Student: The surface in question is awkward. Oily side chains lie on helices and the loops between them, with charged and polar groups close by. A binder has to cover the oily parts without stranding a charge or leaving polar groups unpaired. The target is a helix-turn-helix domain-containing protein from Morganellaceae, possibly one domain of a longer chain: MRSENEINCTQDLNKKLGLFLRENRLKVNLTGKELGRLMHVSQQQVSRYEAGVTNLTISQLNQYLMVLGISWQDLVRNVIEEDNWEFIFNRHLP
The starting binder is a nanobody, numbered here straight along its chain: QVQLVESGGGLVQAEGSLRLSCLVSGDIPLLPNVGWYRQAPGKQREFVARITLLGDTEYADSVRGRFTISKDNSKKTLYLQMGSLQPEDTAVYYCRLIAGNDYWGQGTQVTVSS

Modelled complex:
Amino acid sequence: MRSENEINCTQDLNKKLGLFLRENRLKVNLTGKELGRLMHVSQQQVSRYEAGVTNLTISQLNQYLMVLGISWQDLVRNVIEEDNWEFIFNRHLP
Amino acid sequence: QVQLVESGGGLVQAEGSLRLSCLVSGDIPLLPNVGWYRQAPGKQREFVARITLLGDTEYADSVRGRFTISKDNSKKTLYLQMGSLQPEDTAVYYCRLIAGNDYWGQGTQVTVSS
């Protein structure tokens, strides 16, 4: 039970990260194709990252942040921040 | 931490030219979406020009052909070359950086006399 909820919180984190990256890509007026060129991945792989259905390596995540002009602090605030983290763990457990 | 400081504004005669600069300081390695906006007295702030990370440019119809946006990534500086200036171009010009956050400069006044 608890292990399954922890695994589900990890999947929610990937989905939340992907949405955050997509929103910021759109904010800076980059298409998925253009971002793929900058990251040396296909447009389809960008779509999979942003849908949260596959994992980014730490190196790929750092490159994503650099291209989009996002600080690690902003990532933490919007994806990991205690309120969001508490919501993920607490709201999904009961 | 990230600051934008505009310079180069001033008073210029109609049909004159002026070059605005915006220095971006702080911990940001790339300028993914930077541009210029302006606000005339009593009006809402309006888009003037932008340049993307890949170097693509976009201009408001009112300035197309007269203004040129450019940047120097090594100096972290955004430029707006304004030509064929008209009294209607009189405004406070603001530099904007859209990245993780939305950053604005304090603006520089451009006044075009007839």
């Amino acid at each position: 039970m608890r292990s399954e909820n922890e695994i589900n919180c990890t999947q929610d984190l990937n989905k939340k990260l992907g949405l955050f990256l997509r929103e910021n890509r759109l904010k800076v007026n980059l298409t998925g194709k253009e971002l793929g060129r900058l990251m040396h991945v296909s447009q389809q792989q960008v779509s999979r990252y942003e849908a949260g259905v596959t994992n980014l390596t730490i190196s790929q995540l750092n490159q994503y942040l650099m291209v989009l002009g996002i600080s690690w602090q902003d990532l933490v605030r919007n994806v990991i921040e205690e309120d969001n983290w508490e919501f993920i763990f607490n709201r999904h457990l009961p | 931490q990230v600051q934008l400081v505009e310079s180069g504004g001033g008073l210029v005669q109609a049909e004159g030219s002026l070059r605005l600069s915006c220095l971006v300081s702080g911990d940001i390695p790339l300028l993914p979406n930077v541009g210029w906006y302006r606000q005339a007295p009593g009006k809402q702030r309006e888009f003037v020009a932008r340049i993307t990370l890949l170097g693509d440019t976009e201009y408001a119809d009112s300035v197309r052909g007269r203004f040129t946006i450019s940047k120097d990534n090594s100096k972290k500086t955004l430029y707006l070359q304004m030509g064929s200036l008209q009294p209607e171009d009189t405004a406070v010009y603001y530099c904007r950086l859209i990245a993780g956050n939305d950053y604005w400069g304090q603006g520089t006044q451009v006044t075009v006399s007839s």
How far can we trust what is said about it?

Tutor: Only as far as a model goes: both the structures and the verdicts on binding here are computed from predicted complexes, not measured. For this starting design, the model doesn't settle on a trustworthy placement. It is our first working design.

Student: Then take CDR2 first. What does the replacement p.Leu53Trp do?

Tutor: It ranks worse, so Leu53 stays. Neither version is placed reliably, so there are no contacts to explain the drop. All we can say is that swapping a mid-sized oily chain for a large aromatic one doesn't help here.

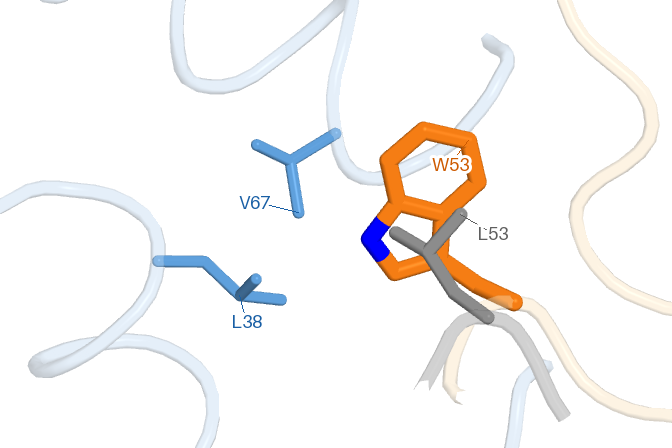
Close-up of p.Leu53Trp, old side chain gray and new one orange, with target residues Leu38 and Val67 in blue. Here and below, any dashes link polar atoms that lie close in one sampled model; the description keeps to bonds found in a majority of the models.

Student: And in CDR3, p.Asn101Tyr?

Tutor: That mutant is less likely to bind, by the model, and Asn101 is kept. Again the pose is too uncertain before and after to supply a reason.

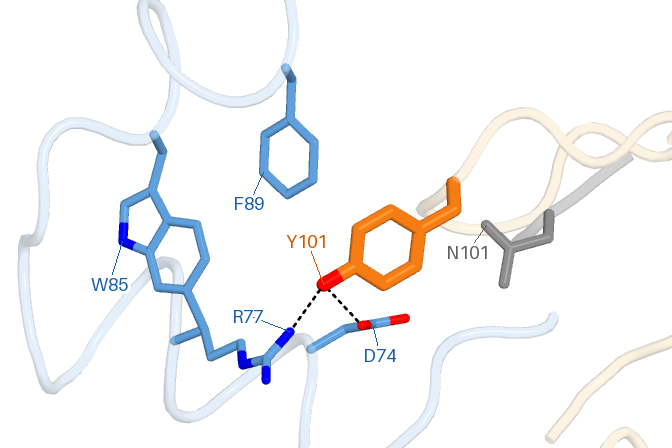
Close-up of p.Asn101Tyr, with target residues Asp74, Arg77, Trp85 and Phe89.

Student: Next, a pair: p.Asn33Tyr in CDR1 with p.Leu53Val in CDR2.

Tutor: Predicted binding is improved, and both replacements enter the working design. The model now places the complex with confidence. Tyr33 rests against the target's Val28 and hydrogen-bonds to its Asn29, while Val53 nestles against Val28 and Leu30. An aromatic ring and a compact oily chain plausibly suit this oily stretch, though the pair was tested together and the credit can't be divided.

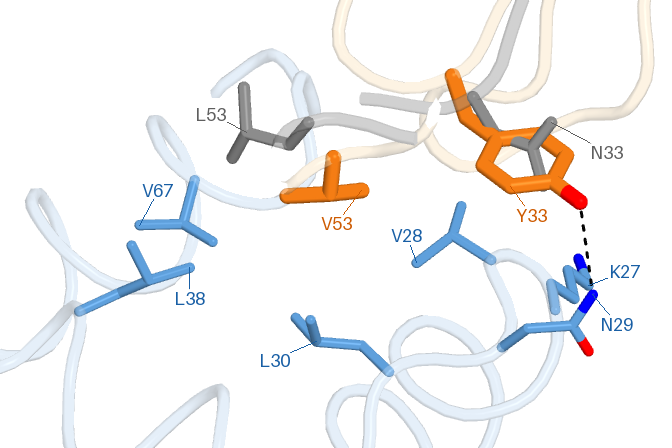
Close-up of p.Asn33Tyr and p.Leu53Val, with target residues Lys27, Val28, Asn29, Leu30, Leu38 and Val67.

Student: Now p.Pro32Trp in CDR1 together with p.Val53Pro in CDR2?

Tutor: The mutant is predicted to destabilize the complex severely, so neither is kept. In the working design, Pro32 lies against the target's Leu68 and Gly69, and Val53 covers Val28 and Leu30. With both changed, the model loses its firm placement. Trp is far bulkier than Pro and may not fit there, but the two effects aren't separated.

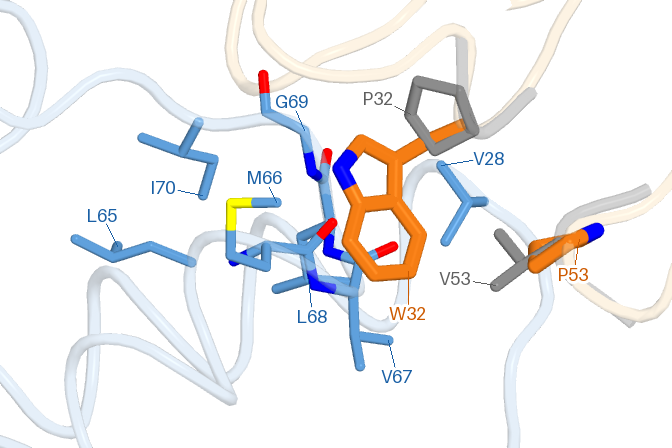
Close-up of p.Pro32Trp and p.Val53Pro, laid onto the earlier design's pose, with target residues Val28, Leu65, Met66, Val67, Leu68, Gly69 and Ile70.

Student: What about two more CDR1 positions, p.Asp27Thr and p.Pro29Ser?

Tutor: Together they are computed to be unfavorable, and the working design stands. Asp27 had only a light touch on the target's Ser71 and Gln73, whereas Pro29 sat squarely on Gly69. Neither contact survives in a dependable pose. Ser is smaller and more polar than Pro, which may weaken that packing; the share due to Asp27 is unknown.

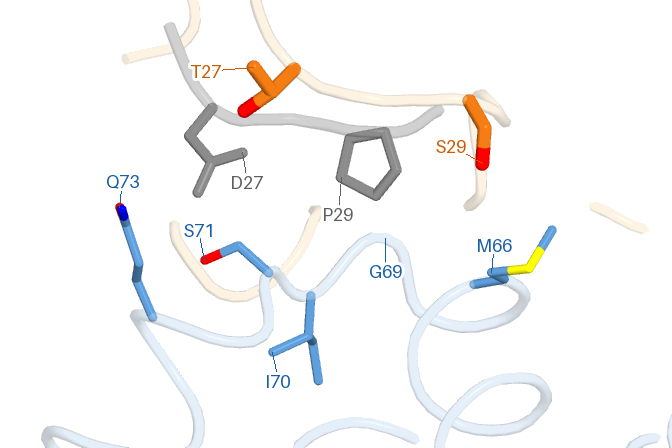
Close-up of p.Asp27Thr and p.Pro29Ser, with target residues Met66, Gly69, Ile70, Ser71 and Gln73.

Student: Staying in CDR1, p.Pro29Gly plus p.Tyr33Arg?

Tutor: This one ranks worse too, and is set aside. Pro29 gives up its side chain, and with it the surface that met Gly69. Tyr33 had covered the target's Val28 and bonded to Asn29; Arg33 has no reliable contact in its place. A positive charge is probably a poor partner for Val28, especially with the target's Lys27 next door.

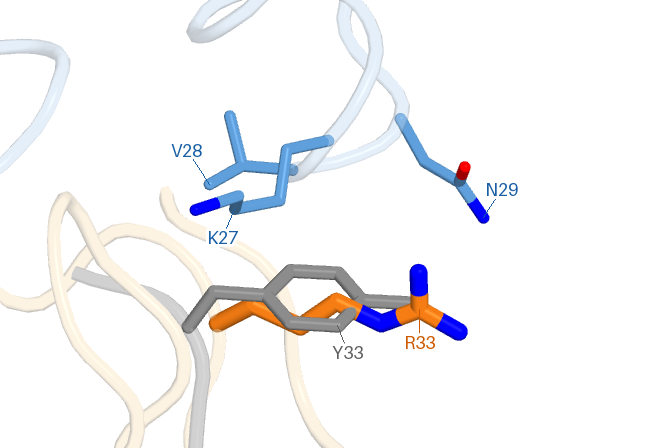
Close-up of p.Tyr33Arg, with target residues Lys27, Val28 and Asn29.

Student: Let's move to CDR3 with a single replacement, p.Gly100Val.

Tutor: Predicted binding is essentially unchanged, so Gly100 remains. Its backbone hydrogen bond to the target's Lys27 persists, and the new side chain reaches Phe20, Ile70 and Asp74. Nearby, though, Ile98 lets go of Val28 and Ala99 of Gly69. The gains and losses may roughly cancel.

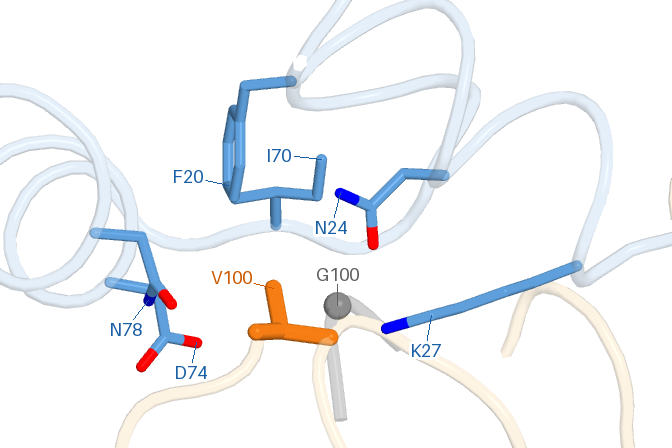
Close-up of p.Gly100Val, with target residues Phe20, Asn24, Lys27, Ile70, Asp74 and Asn78.

Student: Here is a group of four: p.Asp27Leu in CDR1, with p.Gly100Asp, p.Asn101Ser and p.Tyr103Asn in CDR3.

Tutor: The mutant is much less likely to bind, by the model, and none of the four is carried forward. Gly100 loses its backbone bond to Lys27 in any confident sense. Asp27, Asn101 and Tyr103 had made only slight contacts, the last two with the target's Asp74. A new acid at 100 may sit badly near Asp74, but four changes at once hide the cause.

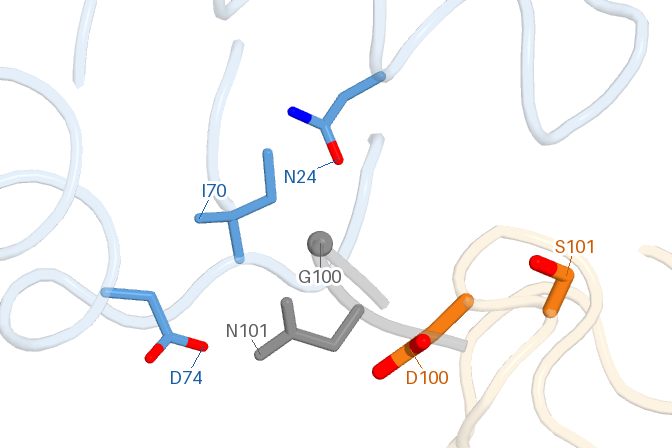
Close-up of p.Gly100Asp and p.Asn101Ser, laid onto the earlier design's pose, with target residues Asn24, Ile70 and Asp74.

Student: Does p.Gly100Asp behave differently when its only companion is p.Tyr33Ala in CDR1?

Tutor: No, the complex is again predicted to be strongly destabilized, and the working design is untouched. Ala33 is too small to replace the ring that covered Val28 and bonded to Asn29, which could be enough to do the damage. Asp100 now appears in two failures, never alone, so it is suspect rather than convicted.

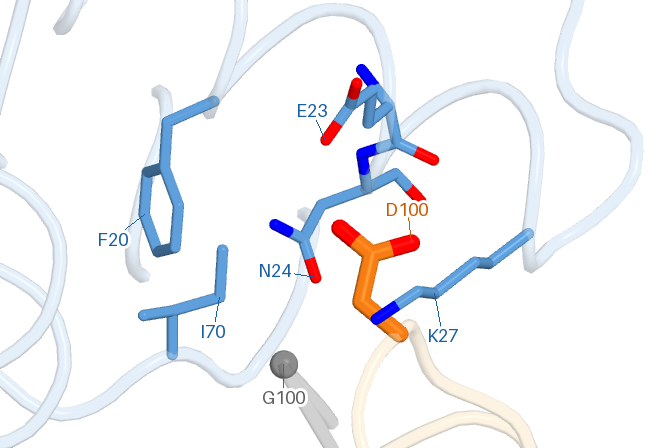
Close-up of p.Gly100Asp, laid onto the earlier design's pose, with target residues Phe20, Glu23, Asn24, Lys27 and Ile70.

Student: Another foursome: p.Leu30Thr in CDR1, p.Leu54Val in CDR2, and p.Ile98Leu with p.Ala99Thr in CDR3.

Tutor: As a set they are computed to be favorable, and all four join the working design. Leu30 had only grazed the target's Met66; the Thr30 side chain lies on Met66 and hydrogen-bonds to the backbone of Met66 and Gly69. The Thr99 side chain bonds to the backbone of Leu68 and Gly69, where Ala99 could only pack on Gly69. Val54 keeps Glu34 but gives up Leu30 and Leu38, and Leu98 keeps Val28 but not Lys27. The new hydrogen bonds may outweigh that lost packing, although no single replacement earns the credit.

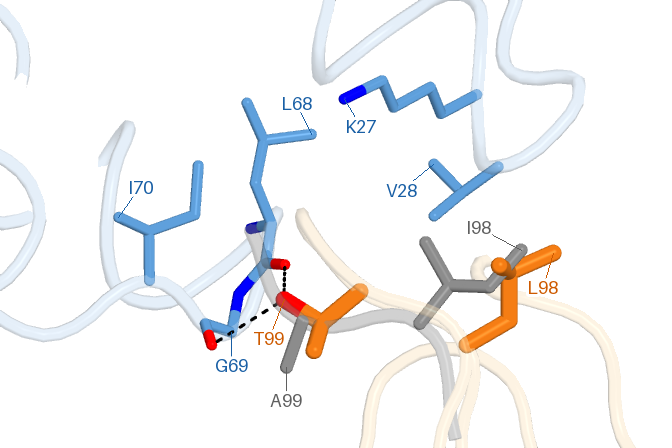
Close-up of p.Ile98Leu and p.Ala99Thr, with target residues Lys27, Val28, Leu68, Gly69 and Ile70.

Student: Suppose three of those go back, p.Thr30Leu, p.Leu98Ile and p.Thr99Ala, along with p.Tyr33Asn?

Tutor: The result ranks far worse, and nothing changes in the working design. Leu30 and Ala99 can't make the side-chain hydrogen bonds that Thr offered, and Asn33 lacks the ring that covered Val28. Any of these could contribute; the model simply no longer gives a clear pose.

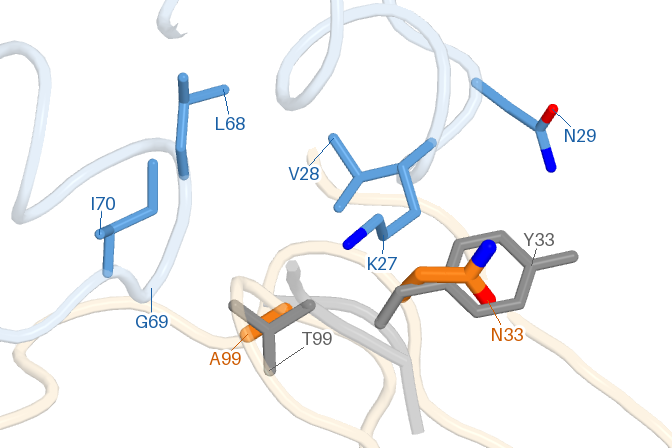
Close-up of p.Tyr33Asn and p.Thr99Ala, with target residues Lys27, Val28, Asn29, Leu68, Gly69 and Ile70.

Student: Now one change by itself in CDR1, p.Pro32Glu.

Tutor: By the model, binding becomes far less likely, and Pro32 stays. This is a clean test: one replacement costs the confident placement. Pro32 packs against Leu68 and Gly69, and a negative charge likely pays a price for being buried beside an oily leucine.

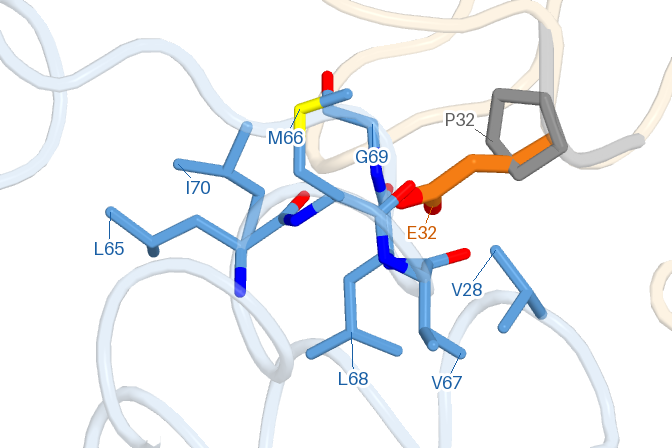
Close-up of p.Pro32Glu, laid onto the earlier design's pose, with target residues Val28, Leu65, Met66, Val67, Leu68, Gly69 and Ile70.

Student: And p.Tyr33Lys, also alone?

Tutor: It is predicted to destabilize the complex badly, so Tyr33 is retained. In the current pose Tyr33 lies on Val28, without the earlier bond to Asn29. Lys brings a positive charge instead of a ring, a likely mismatch for Val28 with Lys27 adjacent.

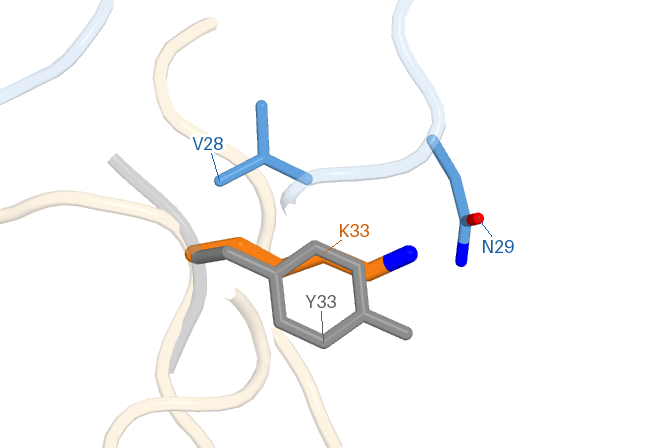
Close-up of p.Tyr33Lys, laid onto the earlier design's pose, with target residues Val28 and Asn29.

Student: How about p.Ile28Thr in CDR1 with p.Gly100Tyr in CDR3?

Tutor: Predicted binding is reduced, and the pair is dropped, even though Tyr100 gains contacts. It covers the target's Phe20, Asn24 and Asn78, and its backbone bonds to both Asn24 and Lys27. But Thr99 loses its bonds to Leu68 and Gly69, and Thr28 loses the faint touch Ile28 had on Gly69. Perhaps the bulky ring disturbs its neighbor; the pairing leaves that open.

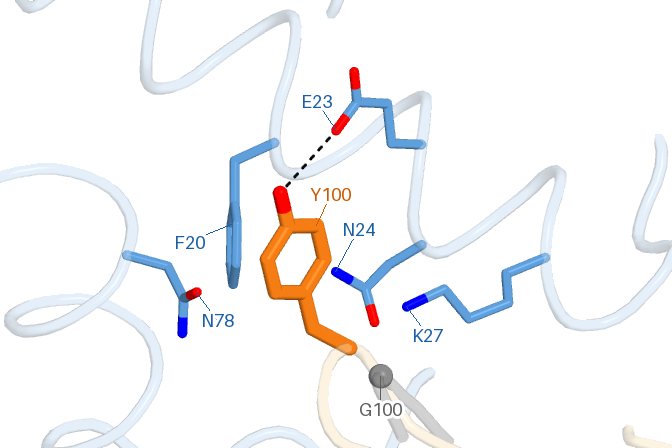
Close-up of p.Gly100Tyr, with target residues Phe20, Glu23, Asn24, Lys27 and Asn78.

Student: Next, four larger or oilier side chains: p.Tyr33Phe, p.Val53Phe, p.Leu98Trp and p.Gly100Leu.

Tutor: The mutant ranks far worse, and all four are left out. Tyr33, Val53 and Leu98 had shared the surface around Val28, and none keeps a dependable contact. Phe, Trp and Leu are all oily, so oiliness alone evidently isn't sufficient; too much bulk is one possible reason.

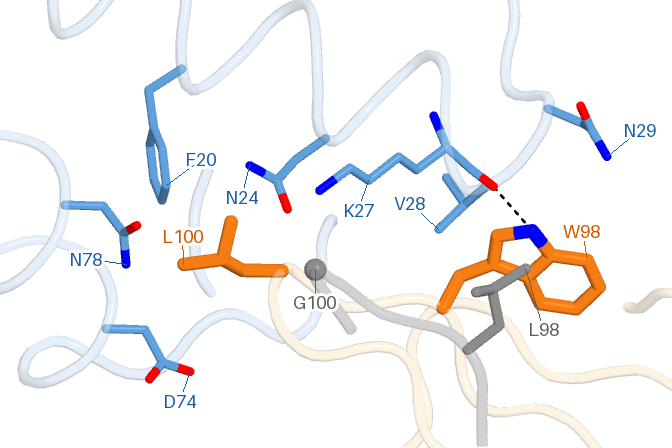
Close-up of p.Leu98Trp and p.Gly100Leu, with target residues Phe20, Asn24, Lys27, Val28, Asn29, Asp74 and Asn78.

Student: What if p.Gly100Val is tried again, now in the present working design?

Tutor: This time it is predicted to stabilize the complex by a large margin, and Val100 is carried forward. It packs on the target's Phe20 and Ile70 and keeps the backbone bond to Lys27. Leu98 now also reaches Lys27, and Thr99 adds a backbone bond to it. Earlier, the same replacement cost contacts at 98 and 99; here those neighbors gain some, which may be why the background matters.

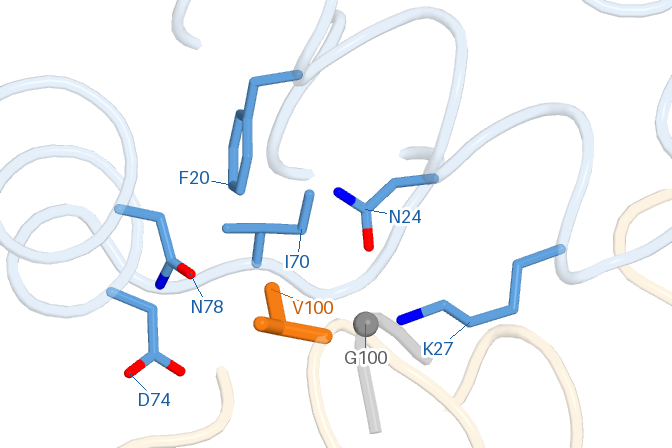
Close-up of p.Gly100Val in the later background, with target residues Phe20, Asn24, Lys27, Ile70, Asp74 and Asn78.

Student: With Val100 in place, consider p.Pro32Leu in CDR1 and p.Leu98Val in CDR3.

Tutor: They are computed to be highly unfavorable together, and both are rejected. Pro32 had rested on Leu68 and Gly69, and Leu98 on Lys27 and Val28. Both newcomers are oily, so polarity isn't the problem. Val is shorter than Leu and may reach less well, while Leu lacks proline's rigidity, but the two aren't isolated.

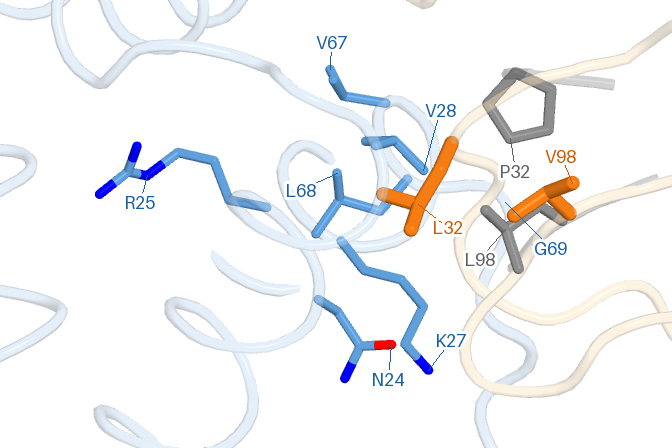
Close-up of p.Pro32Leu and p.Leu98Val, laid onto the earlier design's pose, with target residues Asn24, Arg25, Lys27, Val28, Val67, Leu68 and Gly69.

Student: And p.Pro29Tyr, p.Thr30Ser and p.Tyr33Asn in CDR1, with p.Val54Phe in CDR2?

Tutor: The complex is predicted to be greatly destabilized, and the working design holds. Pro29 had packed across Met66, Gly69, Ile70 and Ser71, Thr30 had packed on and bonded to Met66, Tyr33 had covered Val28, and Val54 had met Glu34. Losing the ring at 33 is a plausible contributor, but four changes can't be untangled.

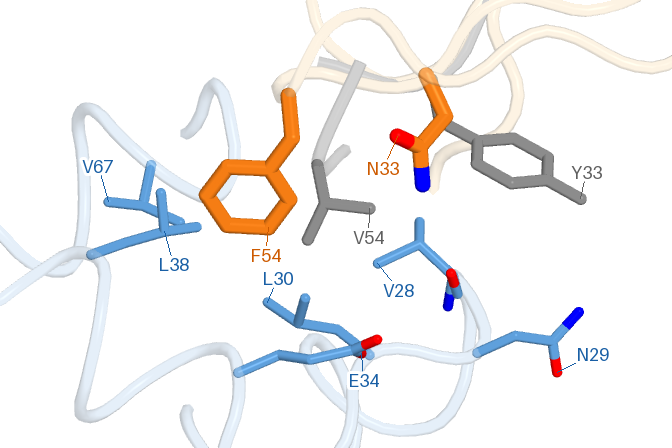
Close-up of p.Tyr33Asn and p.Val54Phe, laid onto the earlier design's pose, with target residues Val28, Asn29, Leu30, Glu34, Leu38 and Val67.

Student: So which design comes out on top overall?

Tutor: The one completed by p.Gly100Val on its second appearance. It ranks far better than the start, and its pose is confident. It differs by Thr30, Tyr33, Val53, Val54, Leu98, Thr99 and Val100: QVQLVESGGGLVQAEGSLRLSCLVSGDIPTLPYVGWYRQAPGKQREFVARITVVGDTEYADSVRGRFTISKDNSKKTLYLQMGSLQPEDTAVYYCRLLTVNDYWGQGTQVTVSS

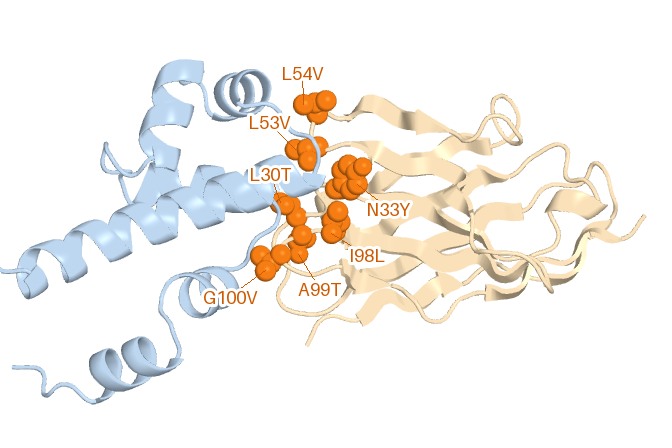
The whole final complex, target pale blue and binder pale orange, with the side chains that differ from the start as orange spheres.

Student: What, then, does this target want from a binder?

Tutor: The predictions favor an uncharged, closely fitted surface. In CDR1, keep Pro32 against Leu68 and Gly69: Glu alone fails there, and Trp and Leu fail in company. Keep Tyr33 on Val28: Lys alone fails, and Arg, Ala, Asn and Phe all sit in losing combinations. Pro29 looks valuable across Met66 to Ser71, since Ser, Gly and Tyr each appear in weaker mutants, though never alone. Thr30 seems to suit Met66 by both packing and hydrogen bonding.

In CDR2, the predictions favor compact Val at 53, near Val28 and Leu30, and at 54, beside Glu34. Aromatic groups at either position occur only in mutants that rank worse.

In CDR3, Leu98 covers Lys27 and Val28, Thr99 and Val100 offer backbone bonds to Lys27, and Val100 fills in against Phe20 and Ile70. Val100 pays off only in the later background, so its neighbors count. Asp, Tyr and Leu at 100 all come in losing sets, which advises caution rather than proof. Above all, avoid charge at 32 and 33, and don't assume that a bigger side chain or an extra contact means stronger predicted binding.